The target was D-alanine--D-alanine ligase from Bacteroidota.

Target sequence: MALTRTWTNNAAQTVFSIDCMNIALVYGGNSSEREISVLSGKNISTHLLAADRNVFEIDIFGTRWELVAVNGQDVPPAQVDKNGFTVTWQGEGISFDVVVLMIHGTPGEDGLLIAYLEMLGIPHTGCPARTALLAFDKLACKAYLRGNGIKMAREFRVTRQTMAGPWQQQAARVLGPMPWFVKPVAAGSSYGVSRVSEPSQLLPAVEYAMKEDHVVMIEEFIQGIEVTNGIMKTAEKEFILPVTEIIPGNGCEFFDYKAKYQGVSMEITPARITPRMTHLVQQTTSRIYDNLMCRGIVRVDYILRGEDLYFLEINTLPGMTQKSLVPQEILSAGMTLRGFLDQLICSAIDEYQRV

Starting minibinder sequence: MPLLNLENFKKFSDEDLFEIYYVDRRQFKRFERKMKQFMKEYNLSEKEEKAFDTVAEKFKEEVDELYNYAIERAKRGSGSGSSSRFRRFLRRI

A model of the two together, with the target as the first chain:
Amino acid sequence: MALTRTWTNNAAQTVFSIDCMNIALVYGGNSSEREISVLSGKNISTHLLAADRNVFEIDIFGTRWELVAVNGQDVPPAQVDKNGFTVTWQGEGISFDVVVLMIHGTPGEDGLLIAYLEMLGIPHTGCPARTALLAFDKLACKAYLRGNGIKMAREFRVTRQTMAGPWQQQAARVLGPMPWFVKPVAAGSSYGVSRVSEPSQLLPAVEYAMKEDHVVMIEEFIQGIEVTNGIMKTAEKEFILPVTEIIPGNGCEFFDYKAKYQGVSMEITPARITPRMTHLVQQTTSRIYDNLMCRGIVRVDYILRGEDLYFLEINTLPGMTQKSLVPQEILSAGMTLRGFLDQLICSAIDEYQRV
Amino acid sequence: MPLLNLENFKKFSDEDLFEIYYVDRRQFKRFERKMKQFMKEYNLSEKEEKAFDTVAEKFKEEVDELYNYAIERAKRGSGSGSSSRFRRFLRRI
Repeated sequence: MALTRTWTNNAAQTVFSIDCMNIALVYGGNSSEREISVLSGKNISTHLLAADRNVFEIDIFGTRWELVAVNGQDVPPAQVDKNGFTVTWQGEGISFDVVVLMIHGTPGEDGLLIAYLEMLGIPHTGCPARTALLAFDKLACKAYLRGNGIKMAREFRVTRQTMAGPWQQQAARVLGPMPWFVKPVAAGSSYGVSRVSEPSQLLPAVEYAMKEDHVVMIEEFIQGIEVTNGIMKTAEKEFILPVTEIIPGNGCEFFDYKAKYQGVSMEITPARITPRMTHLVQQTTSRIYDNLMCRGIVRVDYILRGEDLYFLEINTLPGMTQKSLVPQEILSAGMTLRGFLDQLICSAIDEYQRV
Repeated sequence: MPLLNLENFKKFSDEDLFEIYYVDRRQFKRFERKMKQFMKEYNLSEKEEKAFDTVAEKFKEEVDELYNYAIERAKRGSGSGSSSRFRRFLRRI
């Protein structure tokens, strides 16, 4: 580039235009889910590109908030101004009309970044901050949903303070016989989760979960078919997606919880369950979405035992990688990811403009 | 922040309603702690800290409103004396 702008800025390429909407696509974070968040952001970026808008990719990693791509083209990292969540690009100060959030776990899904954006008055694609905080805490979420008549596994709360007393006997009294699942209360994804089949496994499982959150939950095991359901409601339309069935990996069942949570399972969309049970899952997902006052794309996970549906957890910023469950459910419904994301973005902007 | 809508709690049992209050109070304390940690670890300015304090005050007001609703409802239902669960709830507050 000696003396002039390169002719690579012709109309055939995705070129920045000051007259277009500015979208910040935000991914990364500094939790166990950073890698998946970056992959979600990269997948979403390819589906957001259009001549009528600018897409700014922002990678958040601790104190480094960096602009890393514009309109699908990598750029030298540039700092984000945290005072207003702005960047400088080609000599222009850029404010964002909407933030597309792809940070699973902290600080995205846990609601902290959302609270920051809301205080700056910037529309975003996540749940309201209060909803995100509630939903990310599995014990709080279960308490709210239990009051609304949603079935779920019994649970026992554990902290270091709890462990000073007879916590194992107390857990057994509440939960009944093993197996149990041990989970961090406020962590995204399946990180820190253990299946416990005998008492000697319990303390190590709790210690493992405590790496993700100092508050741990022990749940009774519900035997059944794991199903999951994506949803998005806008003021104009409800997108209650097809149900996905999760099938555990072949032959490696004992102590193989990581295979179930780390990609050796199979997913079948639409699930091989009756139309009646599909309807029950979708109705329950819609009720949960409303009960928690969710916005944007949400995924709810369940165990189906016979005809009884048990809530497992809710993901308010679900994985959006090419192989992720929600994108596959969108495609199964005969929609494009692009069209779905356009609805998400429009809804986020419209919601901000309401009182 | 979702708006507090007390109509949503009418069908909750008293036990579930007090559990929700206790949960909300814990979440408020967690939010304050995590918010301060987030601002420090992400090197946010004093301006953002003041804005977070405003949000925290609104959150606390919602928790206090739920508490007042739960207590007033329990008073209307207390015909033969307080339950041990209700007494434990009051002692925690």

All structures were predicted, and each change's effect on binding was computed rather than measured.

## Variant 1

F12Y+V23S+R26E+N43S was inferior to the starting design by the score. In a binder loop, Y12 added hydrogen bonds to target N148 and the backbone of Y144. On helix 2, S23 still met target A140, and E26 removed a like-charge pairing with target R157. Loop residue S43 only grazed the target. However, binder D24 lost its hydrogen bond and packing with target Y144, which may have outweighed the gains.

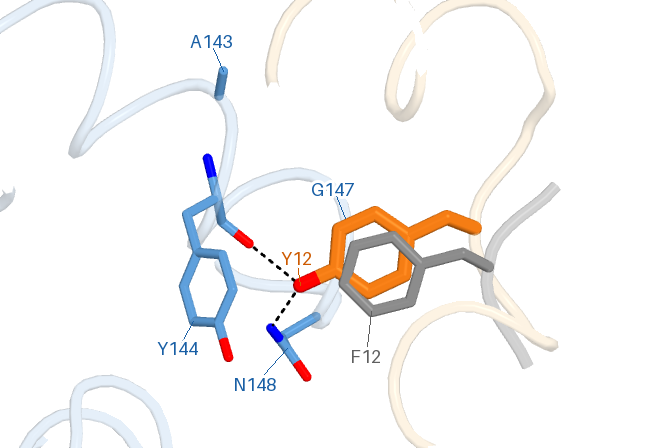
F12Y is shown with the old side chain in gray, the new one in orange, and target A143, Y144, G147 and N148 in blue. In every panel, a dashed line is a polar contact in that particular model; some don't hold up in repeat predictions, and the text doesn't count them.

## Variant 2

By the score, P2Y+L3W+R26W+F38I was inferior to the start. Binder Y2 made no lasting contact, W3 on helix 1 spread over target R130, L134, Y144 and M293, and W26 reached target V215. On helix 2, I38 touched target L112 but gave up W65 and Y116. Losing this aromatic packing may have hurt, as may the renewed separation of binder D24 from target Y144.

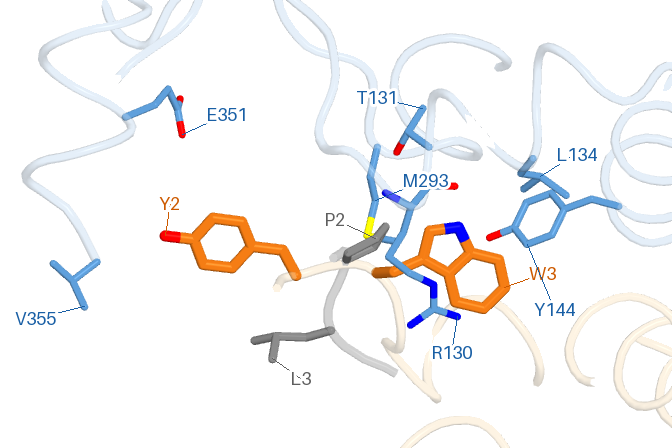
L3W and P2Y are shown with target R130, L134, Y144 and M293.

## Variant 3

R26Q+Q27R, both on helix 2, was far inferior to the start by the score. Binder Q27 had rested against target L134 and A140 and hydrogen-bonded to the backbone of L133. R27 lay against target L134 and D137 without that bond, while binder Q26 had no stable partner. A long, charged side chain may fit position 27 poorly, though it was not tested alone.

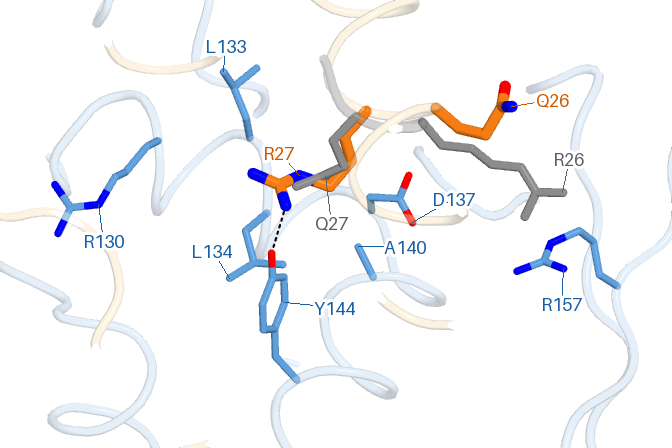
Q27R and R26Q are shown with target L133, L134, D137, A140 and R157.

## Variant 4

R26M+A51L scored as inferior to the start. Binder M26 left target R157 and found no replacement, and L51 on helix 3 touched target M119 as alanine had. Some contacts appeared elsewhere, but binder I20 lost target A143 and binder D24 stopped packing against target Y144. The added nonpolar surface apparently had little to engage.

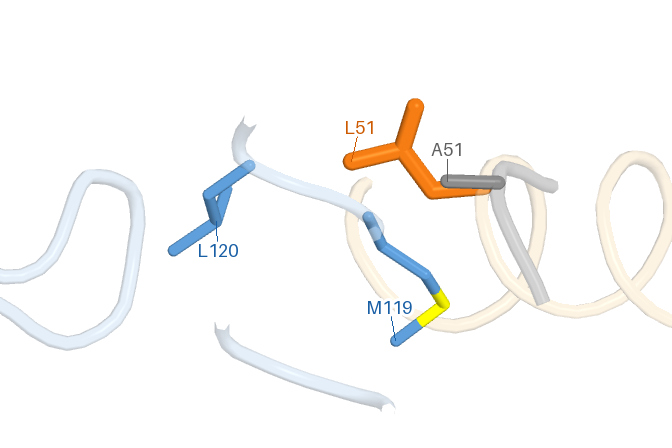
A51L is shown with target M119 and L120.

## Variant 5

N8Q+V55Q was superior to the start by the score and became the current lead. Binder N8 on helix 1 had made no lasting contact, whereas Q8, one methylene longer, hydrogen-bonded to target N148 and the backbone of N291. On helix 3, Q55 kept valine's contact with target M119. The new bonds offered the likelier explanation, although neither substitution was isolated.

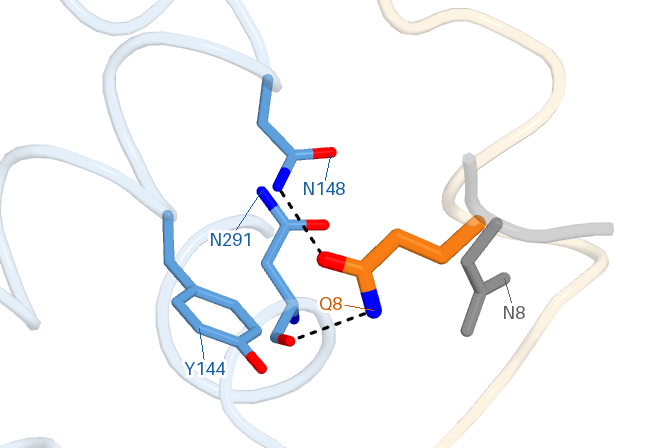
N8Q is shown with target Y144, N148 and N291.

## Variant 6

V23Y+F38R proved far inferior to the current lead by the score. Binder V23 had touched only target A140, while the larger Y23 also reached L133, L134 and D137. Binder R38 lost phenylalanine's hold on target W65, L112 and Y116, and the binder shifted. Crowding at position 23, a charge facing a hydrophobic patch at 38, or both could have been responsible.

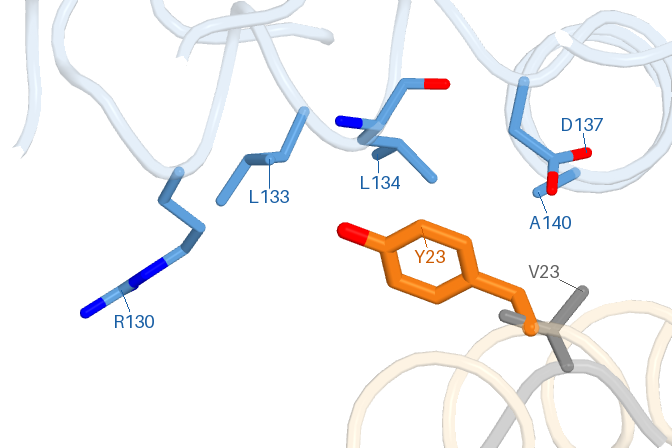
V23Y is shown with target L133, L134, D137 and A140, with the old binder overlaid on the new pose.

## Variant 7

The score rated Q8E+Q27H far inferior to the current lead. The binder could not be placed reliably, so its new contacts were unknown. Binder Q8 had hydrogen-bonded to target N148 and the N291 backbone, and binder Q27 to target D137 and the L134 backbone. Glutamate's side chain cannot normally donate a hydrogen bond and histidine has a different reach, so either substitution might have broken these links.

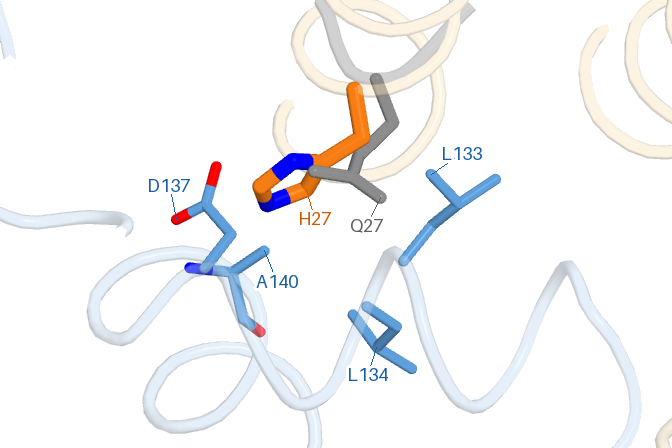
Q27H is shown with target L133, L134, D137 and A140, with the variant overlaid on the earlier design's pose.

## Variant 8

D24A+R30P+M35K+A51L was far inferior to the current lead by the score, and no dependable binding arrangement emerged. Three substitutions on helix 2 were plausible causes. A24 could not hydrogen-bond to target Y144. P30 removed the charge that had paired with target D137 and D213 and risked kinking the helix. K35 put a charge where methionine had nestled among target L112, A115, Y116 and M119.

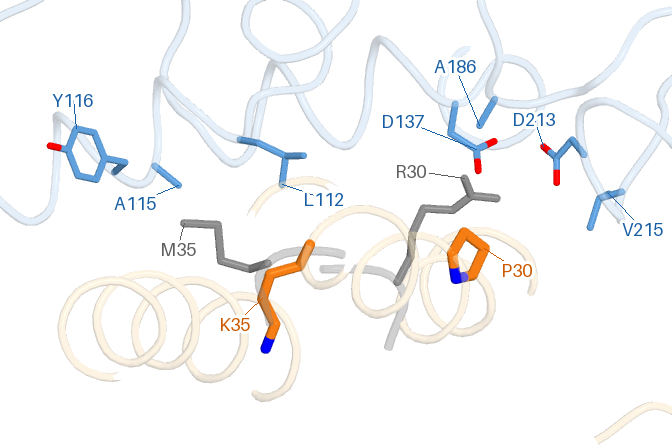
M35K and R30P are shown with target L112, A115, Y116, D137 and D213.

## Variant 9

K34D+Y42N, both on helix 2, scored as superior and replaced the current lead. Binder D34 touched target L112 as lysine had. Binder Y42 had lain against target G62 and W65 and hydrogen-bonded to N30. The smaller N42 kept target W65 and both packed against and hydrogen-bonded to K82. Binder R26 also no longer sat close to the like charge of target R157. Either development may have helped.

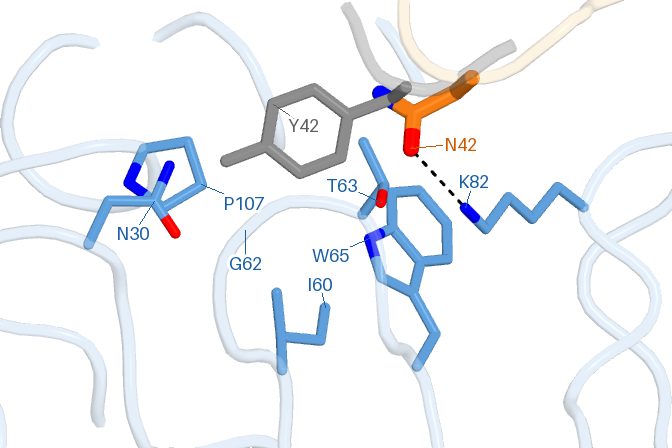
Y42N is shown with target N30, G62, W65 and K82.

## Variant 10

L4F+D34G was about level with the current lead by the score and was not kept. On helix 1, F4 added target R130, L134 and L292 to leucine's contacts with Y144 and M293. Binder G34 nearly lost target L112, and glycine tends to destabilize helices. The effects may have cancelled, or both may have been small.

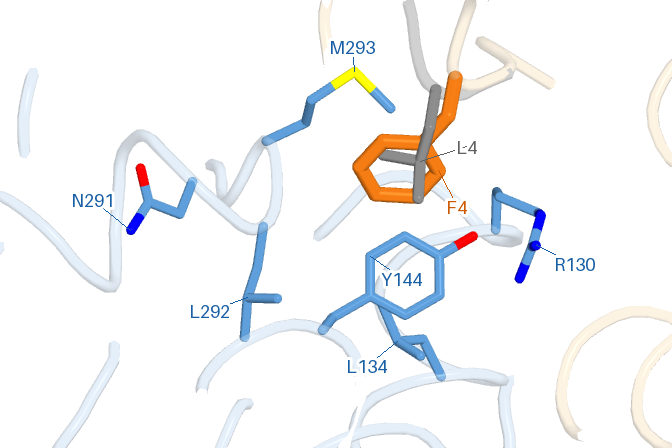
L4F is shown with target R130, L134, Y144, L292 and M293.

## Variant 11

M1Y+F9L left the score essentially unchanged, and the current lead stayed. The binder's first residue hardly engaged the target in either form. On helix 1, L9 lost phenylalanine's contact with target Y144, but binder L3 picked up target L134 and Y144, possibly compensating.

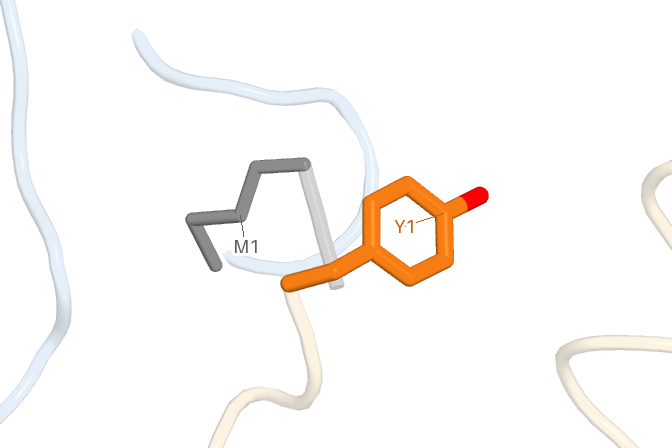
M1Y is shown with the old binder overlaid on the new pose and no target residue near enough to draw.

## Variant 12

By the score, M1Q+F38N+N43Y+E48A was far inferior to the current lead. The prediction gave no trustworthy placement. Binder M1 and N43 had been peripheral, whereas F38 had packed against target W65, L113 and Y116, and binder E48 on helix 3 against target N83 and L120. Trading the ring at 38 for a small amide was a likely cause, in line with the other replacements there.

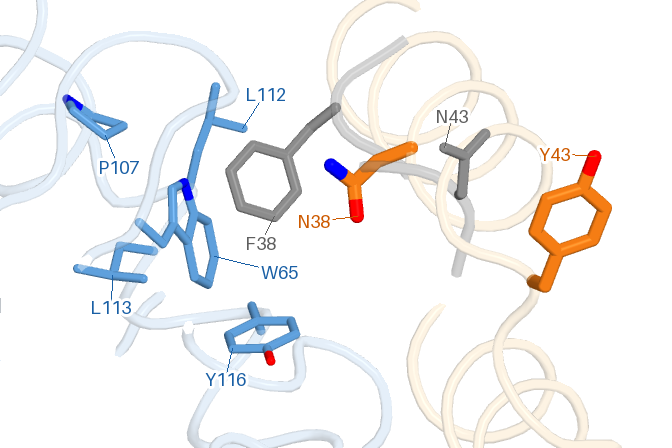
F38N and N43Y are shown with target W65, L112, L113 and Y116.

## Variant 13

N42D+F59L came out far inferior to the current lead by the score. Binder D42 lost target W65 and K82, L59 on helix 3 lost target R130, and the binder moved. Aspartate formed no salt bridge with target K82 despite their opposite charges. The neutral amide at 42, the ring at 59, or both may have helped hold the binder in place.

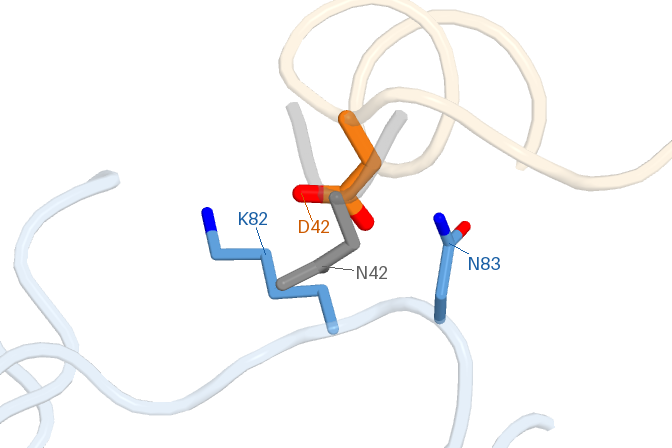
N42D is shown with target K82 and N83, with the old binder overlaid on the new pose.

## Variant 14

L3K+I20L+M35F+N42R scored as far inferior to the current lead. Binder K3 lost target R130, while L20 kept isoleucine's partners. The more rigid binder F35 lost target L112, and R42 brought a positive charge beside target K82, though it bonded to that residue's backbone. Binder D24 also lost its hydrogen bond to target Y144. No single contact clearly explained so large a drop.

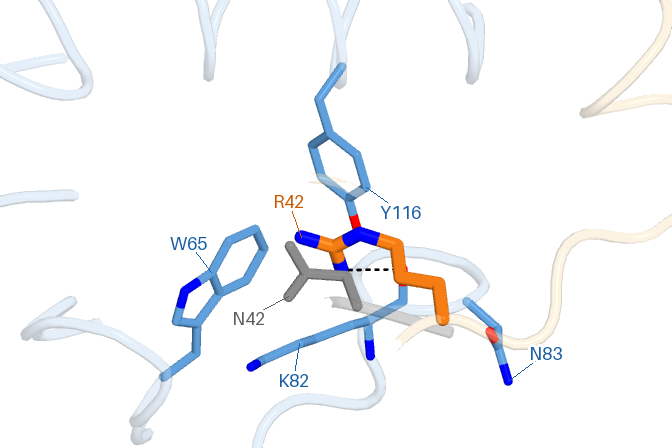
N42R is shown with target W65, K82, N83 and Y116, with the old binder overlaid on the new pose.

## Variant 15

L4K+N5M+F12M+Q27L was superior by the score and became the current lead. On helix 1, K4 left the interface and the previously idle position 5 took over target Y144 and M293. Binder M12 kept target G147 but not N148. Binder L27 gave up glutamine's hydrogen bonds and packed against target L134, D137 and A140, suggesting that nonpolar contact could serve there. Binder E19 also gained a salt bridge with target R146. The gain could not be assigned to one substitution.

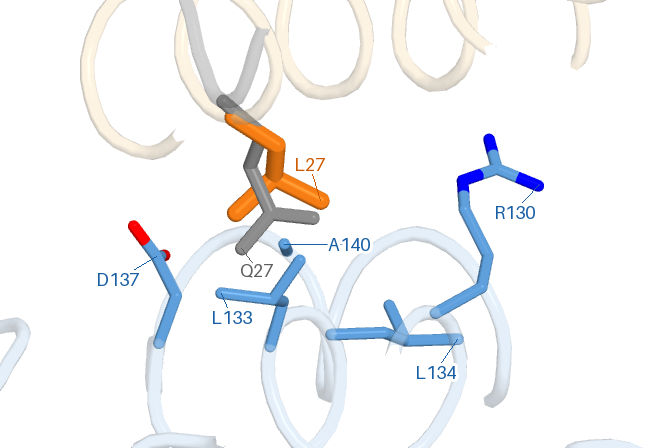
Q27L is shown with target R130, L133, L134, D137 and A140.

## Variant 16

M12F+I20V+A51K+Q55M was comparable to the current lead by the score and was not carried forward. Binder F12 regained target N148, and V20 kept target A143 and Y144. On helix 3, K51 and M55 both stayed against target M119, with M55 exchanging a hydrogen bond to the target A115 backbone for packing against A115 and E118. Keeping the main partners probably explained the tolerance.

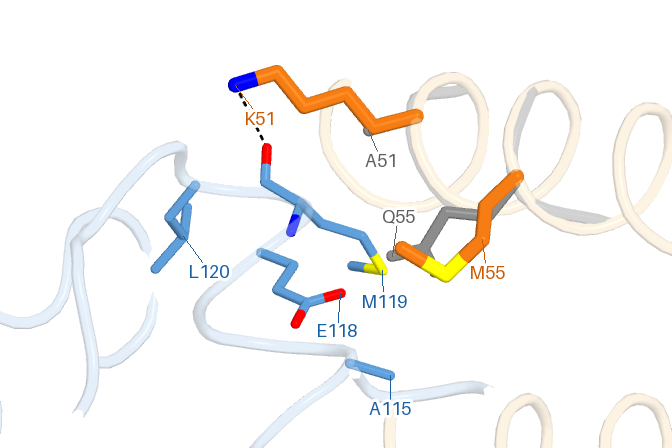
Q55M and A51K are shown with target A115, E118, M119 and L120.

## Final design

Variant 15 was the best overall and far superior to the start by the score. It carried L4K+N5M+N8Q+F12M+Q27L+K34D+Y42N+V55Q, and its interface was confidently predicted.

Final sequence: MPLKMLEQFKKMSDEDLFEIYYVDRRLFKRFERDMKQFMKENNLSEKEEKAFDTQAEKFKEEVDELYNYAIERAKRGSGSGSSSRFRRFLRRI

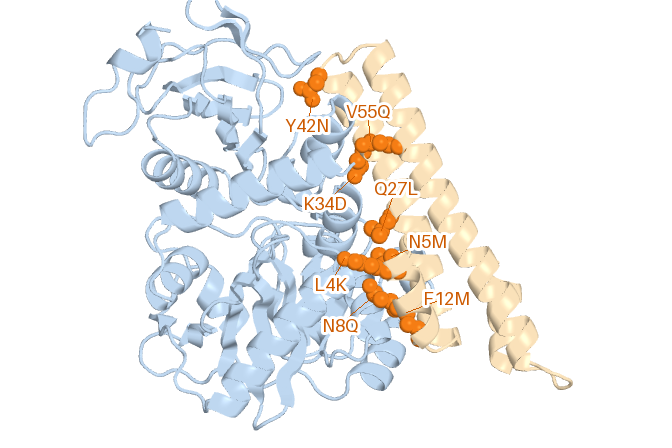
The whole final complex is shown with the target in pale blue, the binder in pale orange, and side chains differing from the start as orange spheres.

## What the predictions favored

Substitutions always came in groups, so these preferences were inferred. The predictions favored hydrophobic coverage of target W65, L112, Y116 and M119, notably by an aromatic binder F38 and a flexible M35. Target A140, A143 and Y144 also took nonpolar side chains, supplied by binder M5, I20, V23 and L27.

Around these patches, the favored designs used neutral amides, with binder Q8 reaching target N148 and N291, and binder N42 reaching target K82. Complementary charges completed the modelled interface: binder E19 paired with target R146, binder D24 and E62 with target R130, binder R26 with target D137, and binder R30 with target D137 and D213.

The predictions disfavored every variant that replaced binder F38 or R26, or that loosened binder D24 from target Y144. They also went against variants with a charge at binder position 35 or 42, arginine or histidine at 27, or proline within helix 2. Extra contacts from larger aromatic side chains were not enough to raise predicted binding.